User: The target is a Lactococcus protein containing a phage replisome organizer N-terminal domain, and the binder is a nanobody, numbered sequentially along its chain.

Target: MVEISWIKLSVNIFDDEKMKLIDEMPENDAIFRIWVYLLSLAGKTNDSGLVYLSNHIPYTDEMISALCNRPVSTVRLALKTFRDFGLIEIYDNNMIGISNWEKHQNIDGMV

Starting design: QVQLQESGGGLVQAGGSLRLSCAASGNINGGNAFGWYRQAPGKEREFVAAISKSGSHAYADSVKGRFTISRDNAKNTVYLQMNSLKPEDTAVYYCASFQFPYWGQGTQVTVSS

Backbone model:
Amino acid sequence: MVEISWIKLSVNIFDDEKMKLIDEMPENDAIFRIWVYLLSLAGKTNDSGLVYLSNHIPYTDEMISALCNRPVSTVRLALKTFRDFGLIEIYDNNMIGISNWEKHQNIDGMV
Amino acid sequence: QVQLQESGGGLVQAGGSLRLSCAASGNINGGNAFGWYRQAPGKEREFVAAISKSGSHAYADSVKGRFTISRDNAKNTVYLQMNSLKPEDTAVYYCASFQFPYWGQGTQVTVSS
């Protein structure tokens, strides 16, 4: 597995319709911070946008709560929002995947 | 406090259209995002669409291109225009506020084949 130290963030992220919706939600700043945290974890995993611990162990909302230093209720709101808006998928084994990861990192980034 | 009242549900044949309304009352000015969720019998409530005060929106993949969310800020009302309805759209539709833990009583939509 090749380690990467950087992920690509679109310069238009704050014009994105879904990000604008988040801006009008309660705890919007915390939700956005959790989003960036998930993107960082997906980058560290470097496996097509999947987010997991070693041995493919999925993160729980309690684990993300501890890692982000945010209440679990805030993490649950964030994950529900990301899933509802199609920003993440949550698979049957509770694995989190960033939707369209390859497009975001290979096409819309620094080419 | 915010109160939400859904209306516009009913029985319609497949391929038909309905327009749902969600009238919001109380202190909802500024910053409020609203959404539509639906729940079919025996299933979990699922996201349908959301809209911000400025008109930014999101749709579930299952309804993209068929449903349009809109709002009239002067009337504090959110609309869901549902076109090309399918039997799988049959559900109770709920309006929800994202800023407060409020959602309405729901309105039944039944799409017959």
């Amino acid at each position: 597995m090749v380690e990467i130290s950087w992920i690509k963030l679109s310069v238009n992220i704050f014009d994105d319709e879904k990000m604008k919706l988040i801006d009008e939600m309660p705890e919007n700043d915390a939700i956005f911070r959790i989003w960036v945290y998930l993107l960082s974890l997906a980058g560290k995993t470097n496996d097509s946008g999947l987010v997991y611990l070693s041995n493919h162990i999925p993160y729980t909302d309690e684990m993300i709560s501890a890692l982000c230093n945010r209440p679990v209720s805030t993490v649950r709101l964030a994950l529900k929002t990301f899933r509802d808006f199609g920003l993440i998928e949550i698979y049957d084994n509770n694995m989190i995947g960033i939707s369209n990861w390859e497009k975001h990192q290979n096409i819309d980034g620094m080419v | 406090q915010v109160q939400l009242q859904e209306s516009g549900g009913g029985l319609v044949q497949a391929g038909g259209s309905l327009r749902l309304s969600c009238a919001a009352s109380g202190n909802i000015n500024g910053g409020n995002a609203f959404g539509w969720y639906r729940q079919a019998p025996g299933k979990e409530r699922e996201f349908v669409a959301a809209i911000s005060k400025s008109g930014s929106h999101a749709y579930a993949d299952s309804v993209k291109g068929r449903f349009t969310i809109s709002r009239d800020n002067a009337k504090n009302t959110v609309y869901l225009q549902m076109n090309s309805l399918k039997p799988e759209d049959t559900a109770v539709y709920y309006c929800a506020s994202f800023q407060f833990p409020y959602w309405g009583q729901g309105t039944q939509v039944t799409v017959s084949s």

How does the nanobody sit?

Model: Its CDR2 lies along the target's helical residues E17, K20, L21 and E24, with backbone hydrogen bonds from K53 to E24 and from H57 to E17. The nanobody's F47, A50, A58 and F98 gather around the target's F85, and F98, in CDR3, also reaches the target's M25. Framework residue Y37 hydrogen-bonds to the target's K80 and D84, while framework K64 sits near the like charge of the target's K18. All structures here, and every gain, loss or unchanged result, are computed estimates rather than measurements.

User: What does I51L do in CDR2?

Model: Predicted binding is weaker, so the starting design remains the current lead. I51 only grazes the target's L21, yet the mutant has no reliable pose. Isoleucine's branching may help shape the loop, though the contacts don't settle this.

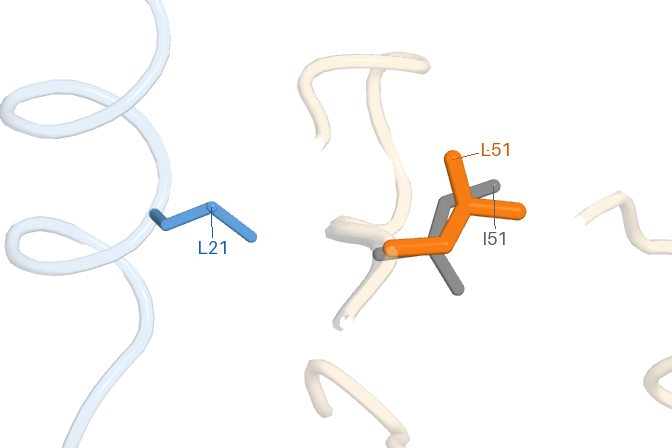
I51L is shown near the target's L21, with the old side chain gray, the new one orange and target residues blue. In every panel, a dashed line is a polar contact in that particular model; only those that persist from model to model count as bonds in the text.

User: And S54D with A58L, both in CDR2?

Model: This mutant is expected to be a stronger binder and becomes the current lead. S54 hardly reaches the target's E24, whereas D54 forms a salt bridge with its K20. L58 extends alanine's contact with the target's F85 to K18 and L21. The binder's A33 gains packing and a backbone hydrogen bond with E24, while a few contacts elsewhere go, including Y37's bond to the target's K80. Charge pairing and greater hydrophobic burial could both contribute.

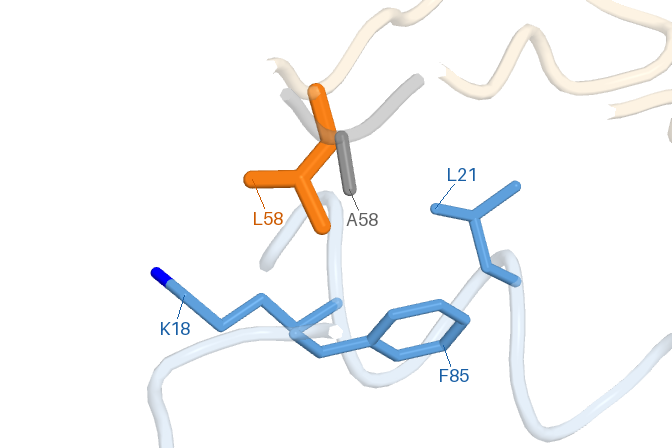
A58L is shown with the target's K18, L21 and F85.

User: What about A33Y in CDR1 with F98L?

Model: Predicted binding is much weaker, and both are dropped. In the current lead, A33 sits against the target's E24 and F98 covers its L21, M25 and F85. The mutant cannot be placed with confidence. Tyrosine may crowd a tight spot, or leucine may poorly replace the ring.

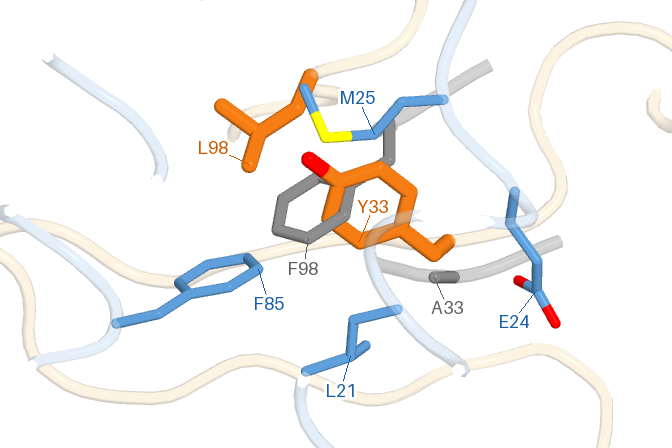
F98L and A33Y are shown with the target's L21, E24, M25 and F85.

User: How does S52T in CDR2 fare?

Model: Predicted binding is about the same, so it isn't kept. Serine brushes the target's L21 and E24, while threonine, with its extra methyl, packs against both and K20. The binder's Y37 also settles against the target's D84, but these contacts bring no clear benefit here.

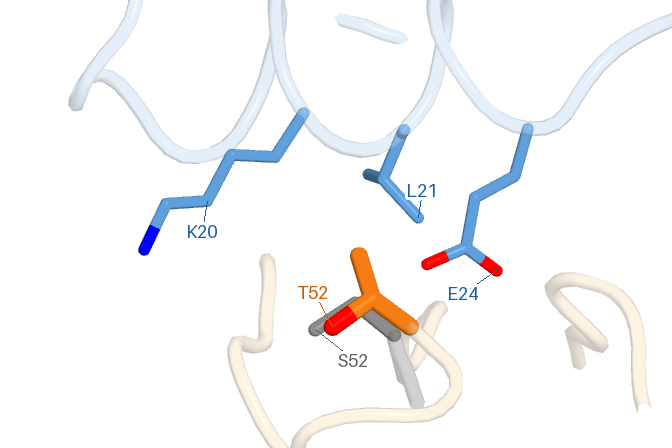
S52T is shown with the target's K20, L21 and E24.

User: What of N32Q in CDR1 with L58I?

Model: The mutant is expected to bind about as well, and the current lead stands. Either amide at 32 only skims the target's E24. I58 keeps leucine's contacts with the target's K18, L21 and F85 and adds E17, while the binder's S52 now rests on L21. This patch seems to accept either branched hydrophobic side chain.

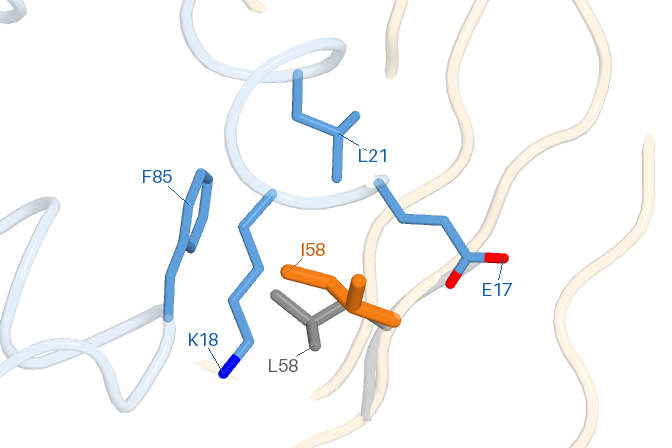
L58I is shown with the target's E17, K18, L21 and F85.

User: What happens with S56P in CDR2?

Model: It is expected to be a weaker binder and is set aside. Proline presses against the target's E17 and K20, which serine only grazes, and the binder's Y37 regains its bond to the target's K80. The added contacts don't explain the decline. Proline may strain the loop, and it removes a hydroxyl beside charged residues.

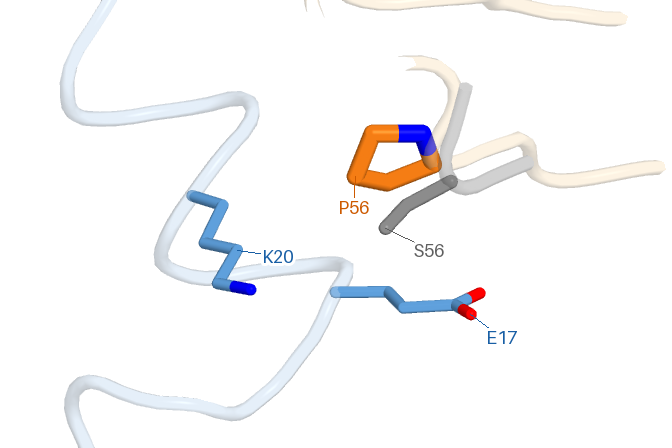
S56P is shown with the target's E17 and K20.

User: And F98P?

Model: Predicted binding is weaker, so F98 stays. Its ring spans the target's L21, M25 and F85, whereas the proline mutant has no dependable pose. Proline probably lacks the reach and may also bend CDR3.

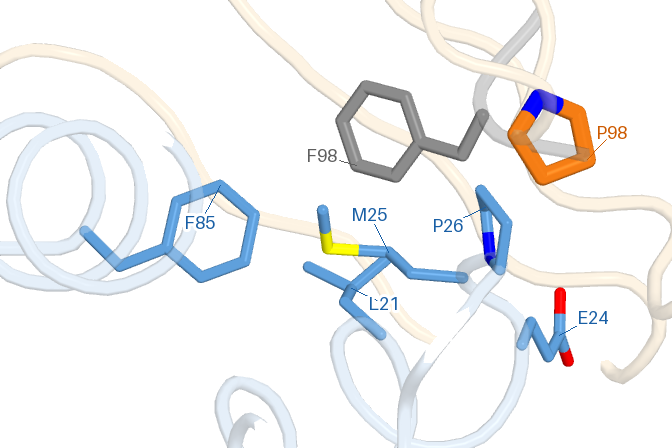
F98P is shown with the target's L21, E24, M25, P26 and F85.

User: What about F98Y?

Model: Predicted binding is stronger, and this becomes the current lead. Tyrosine keeps a ring against the target's M25 and F85, though it loses the packing on L21. No hydrogen bond to the target appears for its hydroxyl, so the contacts leave the gain unexplained.

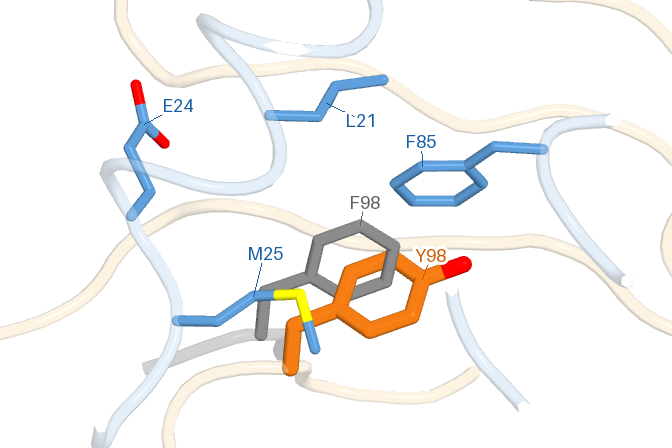
F98Y is shown with the target's L21, E24, M25 and F85.

User: How about K53S with Y98E?

Model: This is expected to be a far weaker binder, and neither is kept. K53 lies against the target's E24 and bonds to it through the backbone, while Y98 covers the target's M25 and F85. No convincing pose remains. Burying a carboxylate on that hydrophobic patch is plausibly costly, but losing the lysine may matter too.

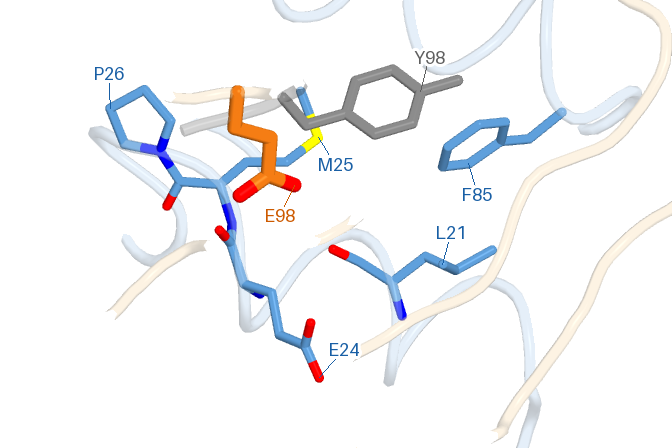
Y98E, laid onto the earlier design's pose, is shown with the target's L21, E24, M25, P26 and F85.

User: What does S52T do with Y98 in place?

Model: Here predicted binding is stronger, and T52 joins the current lead. As before, light touches on the target's L21 and E24 become packing against K20, L21 and E24. The contacts don't show why this counts only now, but a mutation's value can depend on the rest of the design.

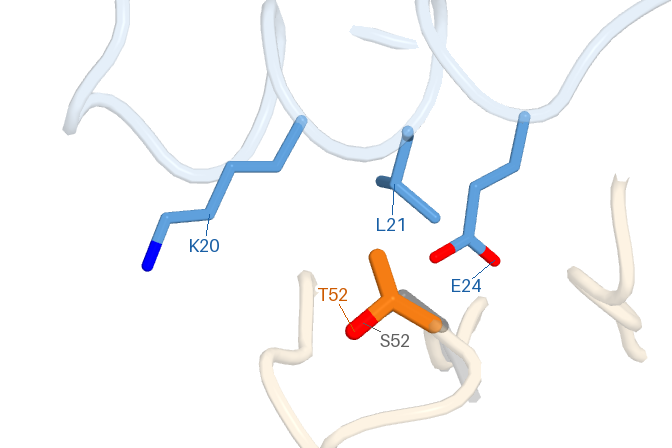
S52T is shown beside the target's K20, L21 and E24.

User: And Y98M?

Model: Predicted binding is much weaker, so Y98 stays. Tyrosine rests on the target's M25 and F85, but methionine merely brushes M25 and P26. The binder's K53 gains packing on the target's E24, evidently too little to compensate. A flexible hydrophobic chain seems a poor substitute for a flat ring.

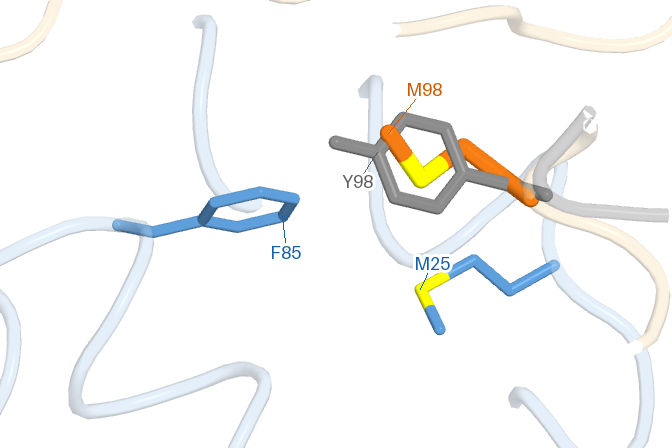
Y98M is shown with the target's M25 and F85.

User: What about I51Y with L58N?

Model: The mutant is expected to be a much weaker binder and is discarded. I51 scarcely meets the target's L21, while L58 covers its K18, L21 and F85, and with both replaced the pose is uncertain. Tyrosine could distort CDR2, and polar asparagine could suit the hydrophobic patch badly.

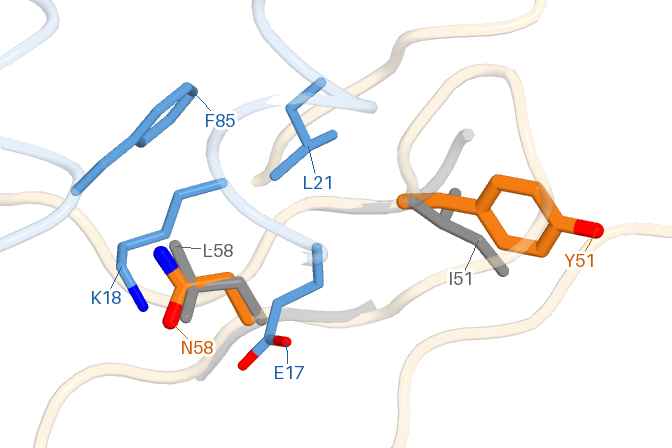
L58N and I51Y, laid onto the earlier design's pose, are shown with the target's E17, K18, L21 and F85.

User: How does K53H fare?

Model: Predicted binding is essentially unchanged, and K53 stays. Histidine retains the backbone hydrogen bond to the target's E24 and adds another hydrogen bond and packing there. However, the binder's D54 now sits near E24, and repulsion between the two acids may offset those gains.

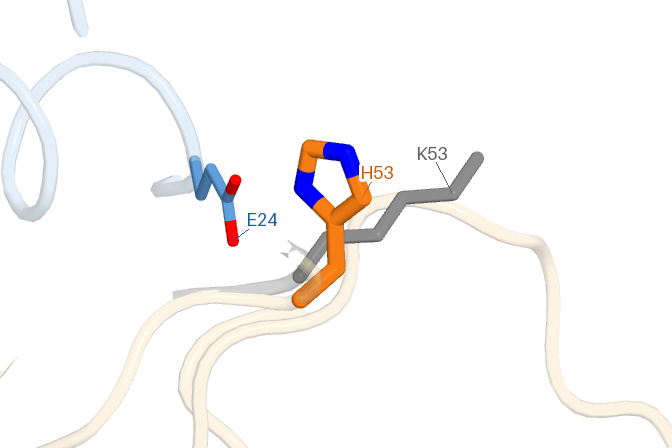
K53H is shown with the target's E24.

User: And G31F in CDR1 with Y98V?

Model: Predicted binding is far weaker, and both are left behind. G31 grazes the target's E24, while F31 finds no lasting contact. V98 still meets the target's M25 and F85, and the binder's Q99 gains packing on its P26. Valine may cover too little surface, or replacing glycine may disturb CDR1.

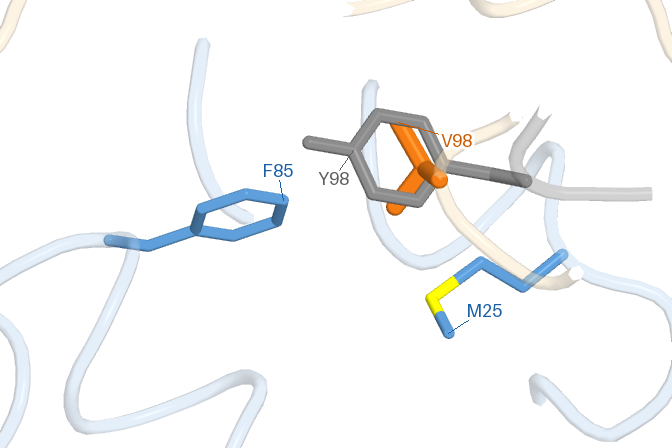
Y98V is shown with the target's M25 and F85.

User: What of Y98N with Q99T?

Model: This mutant is expected to be a much weaker binder, so the current lead holds. Y98 sits on the target's M25 and F85, and Q99 only skims its E24 and P26. The mutant has no trustworthy pose. Losing the ring is the likelier cause, though Q99T may contribute.

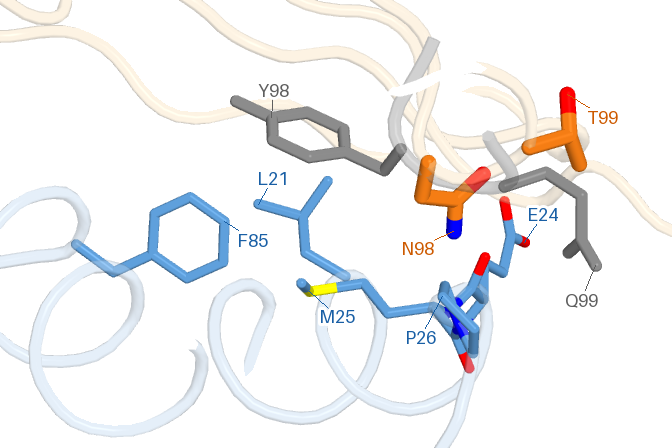
Y98N and Q99T, laid onto the earlier design's pose, are shown with the target's L21, E24, M25, P26 and F85.

User: And Y98G?

Model: Predicted binding is far weaker, and tyrosine is retained. Glycine offers no side chain to cover the target's M25 and F85, and the model cannot place the mutant reliably. As a lone mutation, it supports the importance of that ring.

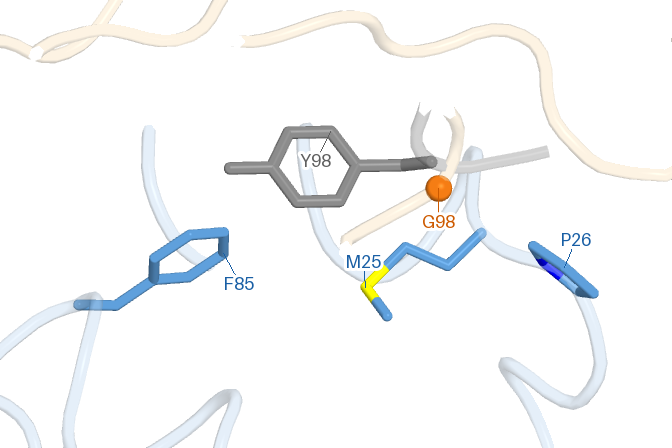
Y98G is shown with the target's M25, P26 and F85.

User: What happens with N32T and T52S?

Model: The pair is expected to make a weaker binder and isn't adopted. Position 32 stays at the fringe of the target's E24. Serine at 52 gives up threonine's packing on the target's K20, L21 and E24, only grazing the latter two. That fits the earlier gain from S52T in the Y98 design.

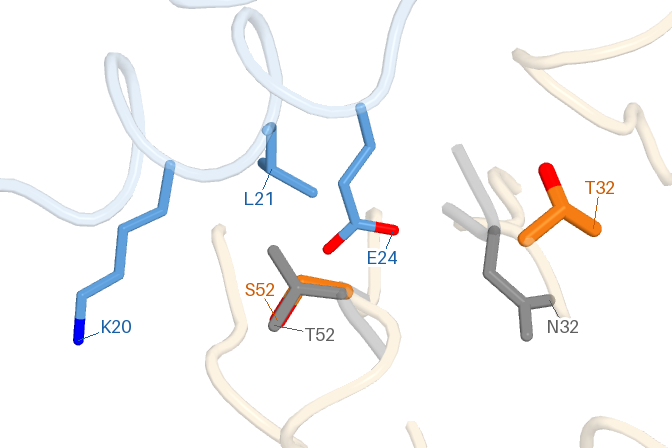
T52S and N32T are shown with the target's K20, L21 and E24.

User: How about D54I with Y98F?

Model: Predicted binding is much weaker, so neither carries forward. In the current lead D54 only lightly touches the target's K20, and Y98 packs against its M25 and F85. The mutant has no well-defined pose. Earlier designs hold a pose with F98, which casts suspicion on placing hydrophobic isoleucine near charged residues, but D54I is not tested alone.

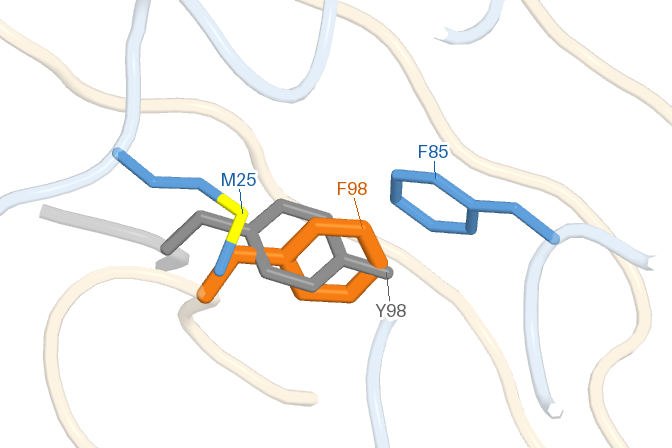
Y98F is shown with the target's M25 and F85.

User: And L58F with P101L in CDR3?

Model: This is expected to be a stronger binder, and it becomes the current lead. F58 keeps leucine's contacts with the target's K18, L21 and F85 and adds E17. P101 has no persistent contact, whereas L101 reaches the target's P26 and L77. The binder's A33 and Y98 gain packing on L21 and D54 regains its salt bridge to K20, although T52 loses its packing on E24. Both mutations plausibly bury more hydrophobic surface, and their shares can't be separated.

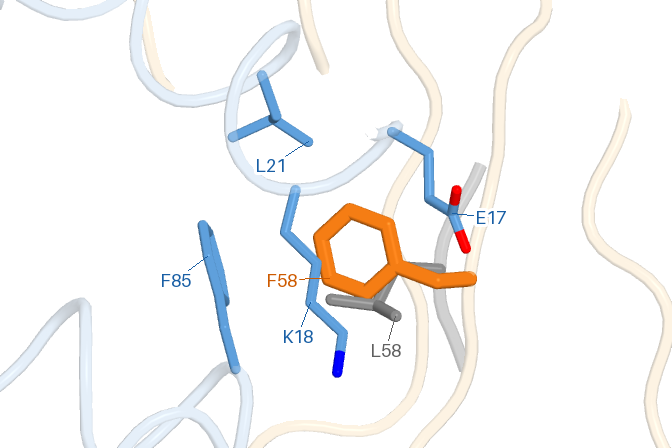
L58F is shown with the target's E17, K18, L21 and F85.

User: Which design is best overall?

Model: The current lead, which differs from the start by S52T, S54D, A58F, F98Y and P101L. Its predicted binding is much stronger than the starting design's, and its interface is modelled with confidence.

Final design: QVQLQESGGGLVQAGGSLRLSCAASGNINGGNAFGWYRQAPGKEREFVAAITKDGSHFYADSVKGRFTISRDNAKNTVYLQMNSLKPEDTAVYYCASYQFLYWGQGTQVTVSS

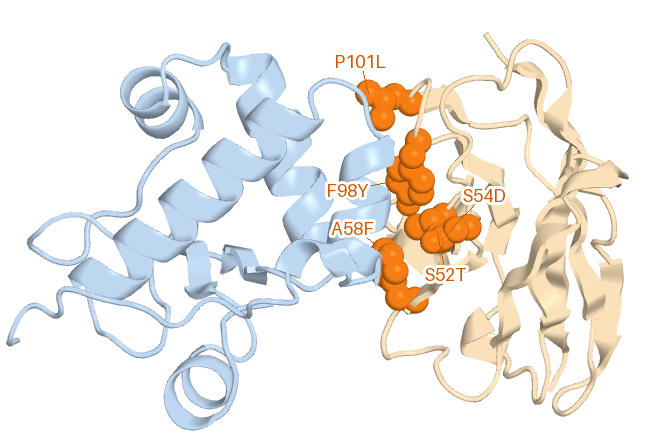
The whole final complex is shown with the target pale blue, the binder pale orange and side chains that differ from the start as orange spheres.

User: What does this target want from a binder?

Model: The predictions favor covering the target's hydrophobic L21, M25 and F85. That calls for an aromatic ring at binder position 98, preferably tyrosine, and a large hydrophobic side chain at 58, with threonine at 52 against the target's K20 and L21. Leucine at 101 extends the cover to the target's P26 and L77, though its evidence is shared with F58.

Around that core, they favor polar partners for the target's charges: the binder's D54 and S56 at K20, the backbones of A33 and K53 at E24, and Y37 at D84. The binder's F47 also rests on the target's D84 and F85.

They disfavor non-aromatic residues at 98, proline at 56 and replacing I51, despite its slight contact. Bulk at 31 or 33, a polar residue at 58 and a hydrophobic one at 54 also look risky, although each appears only alongside another mutation.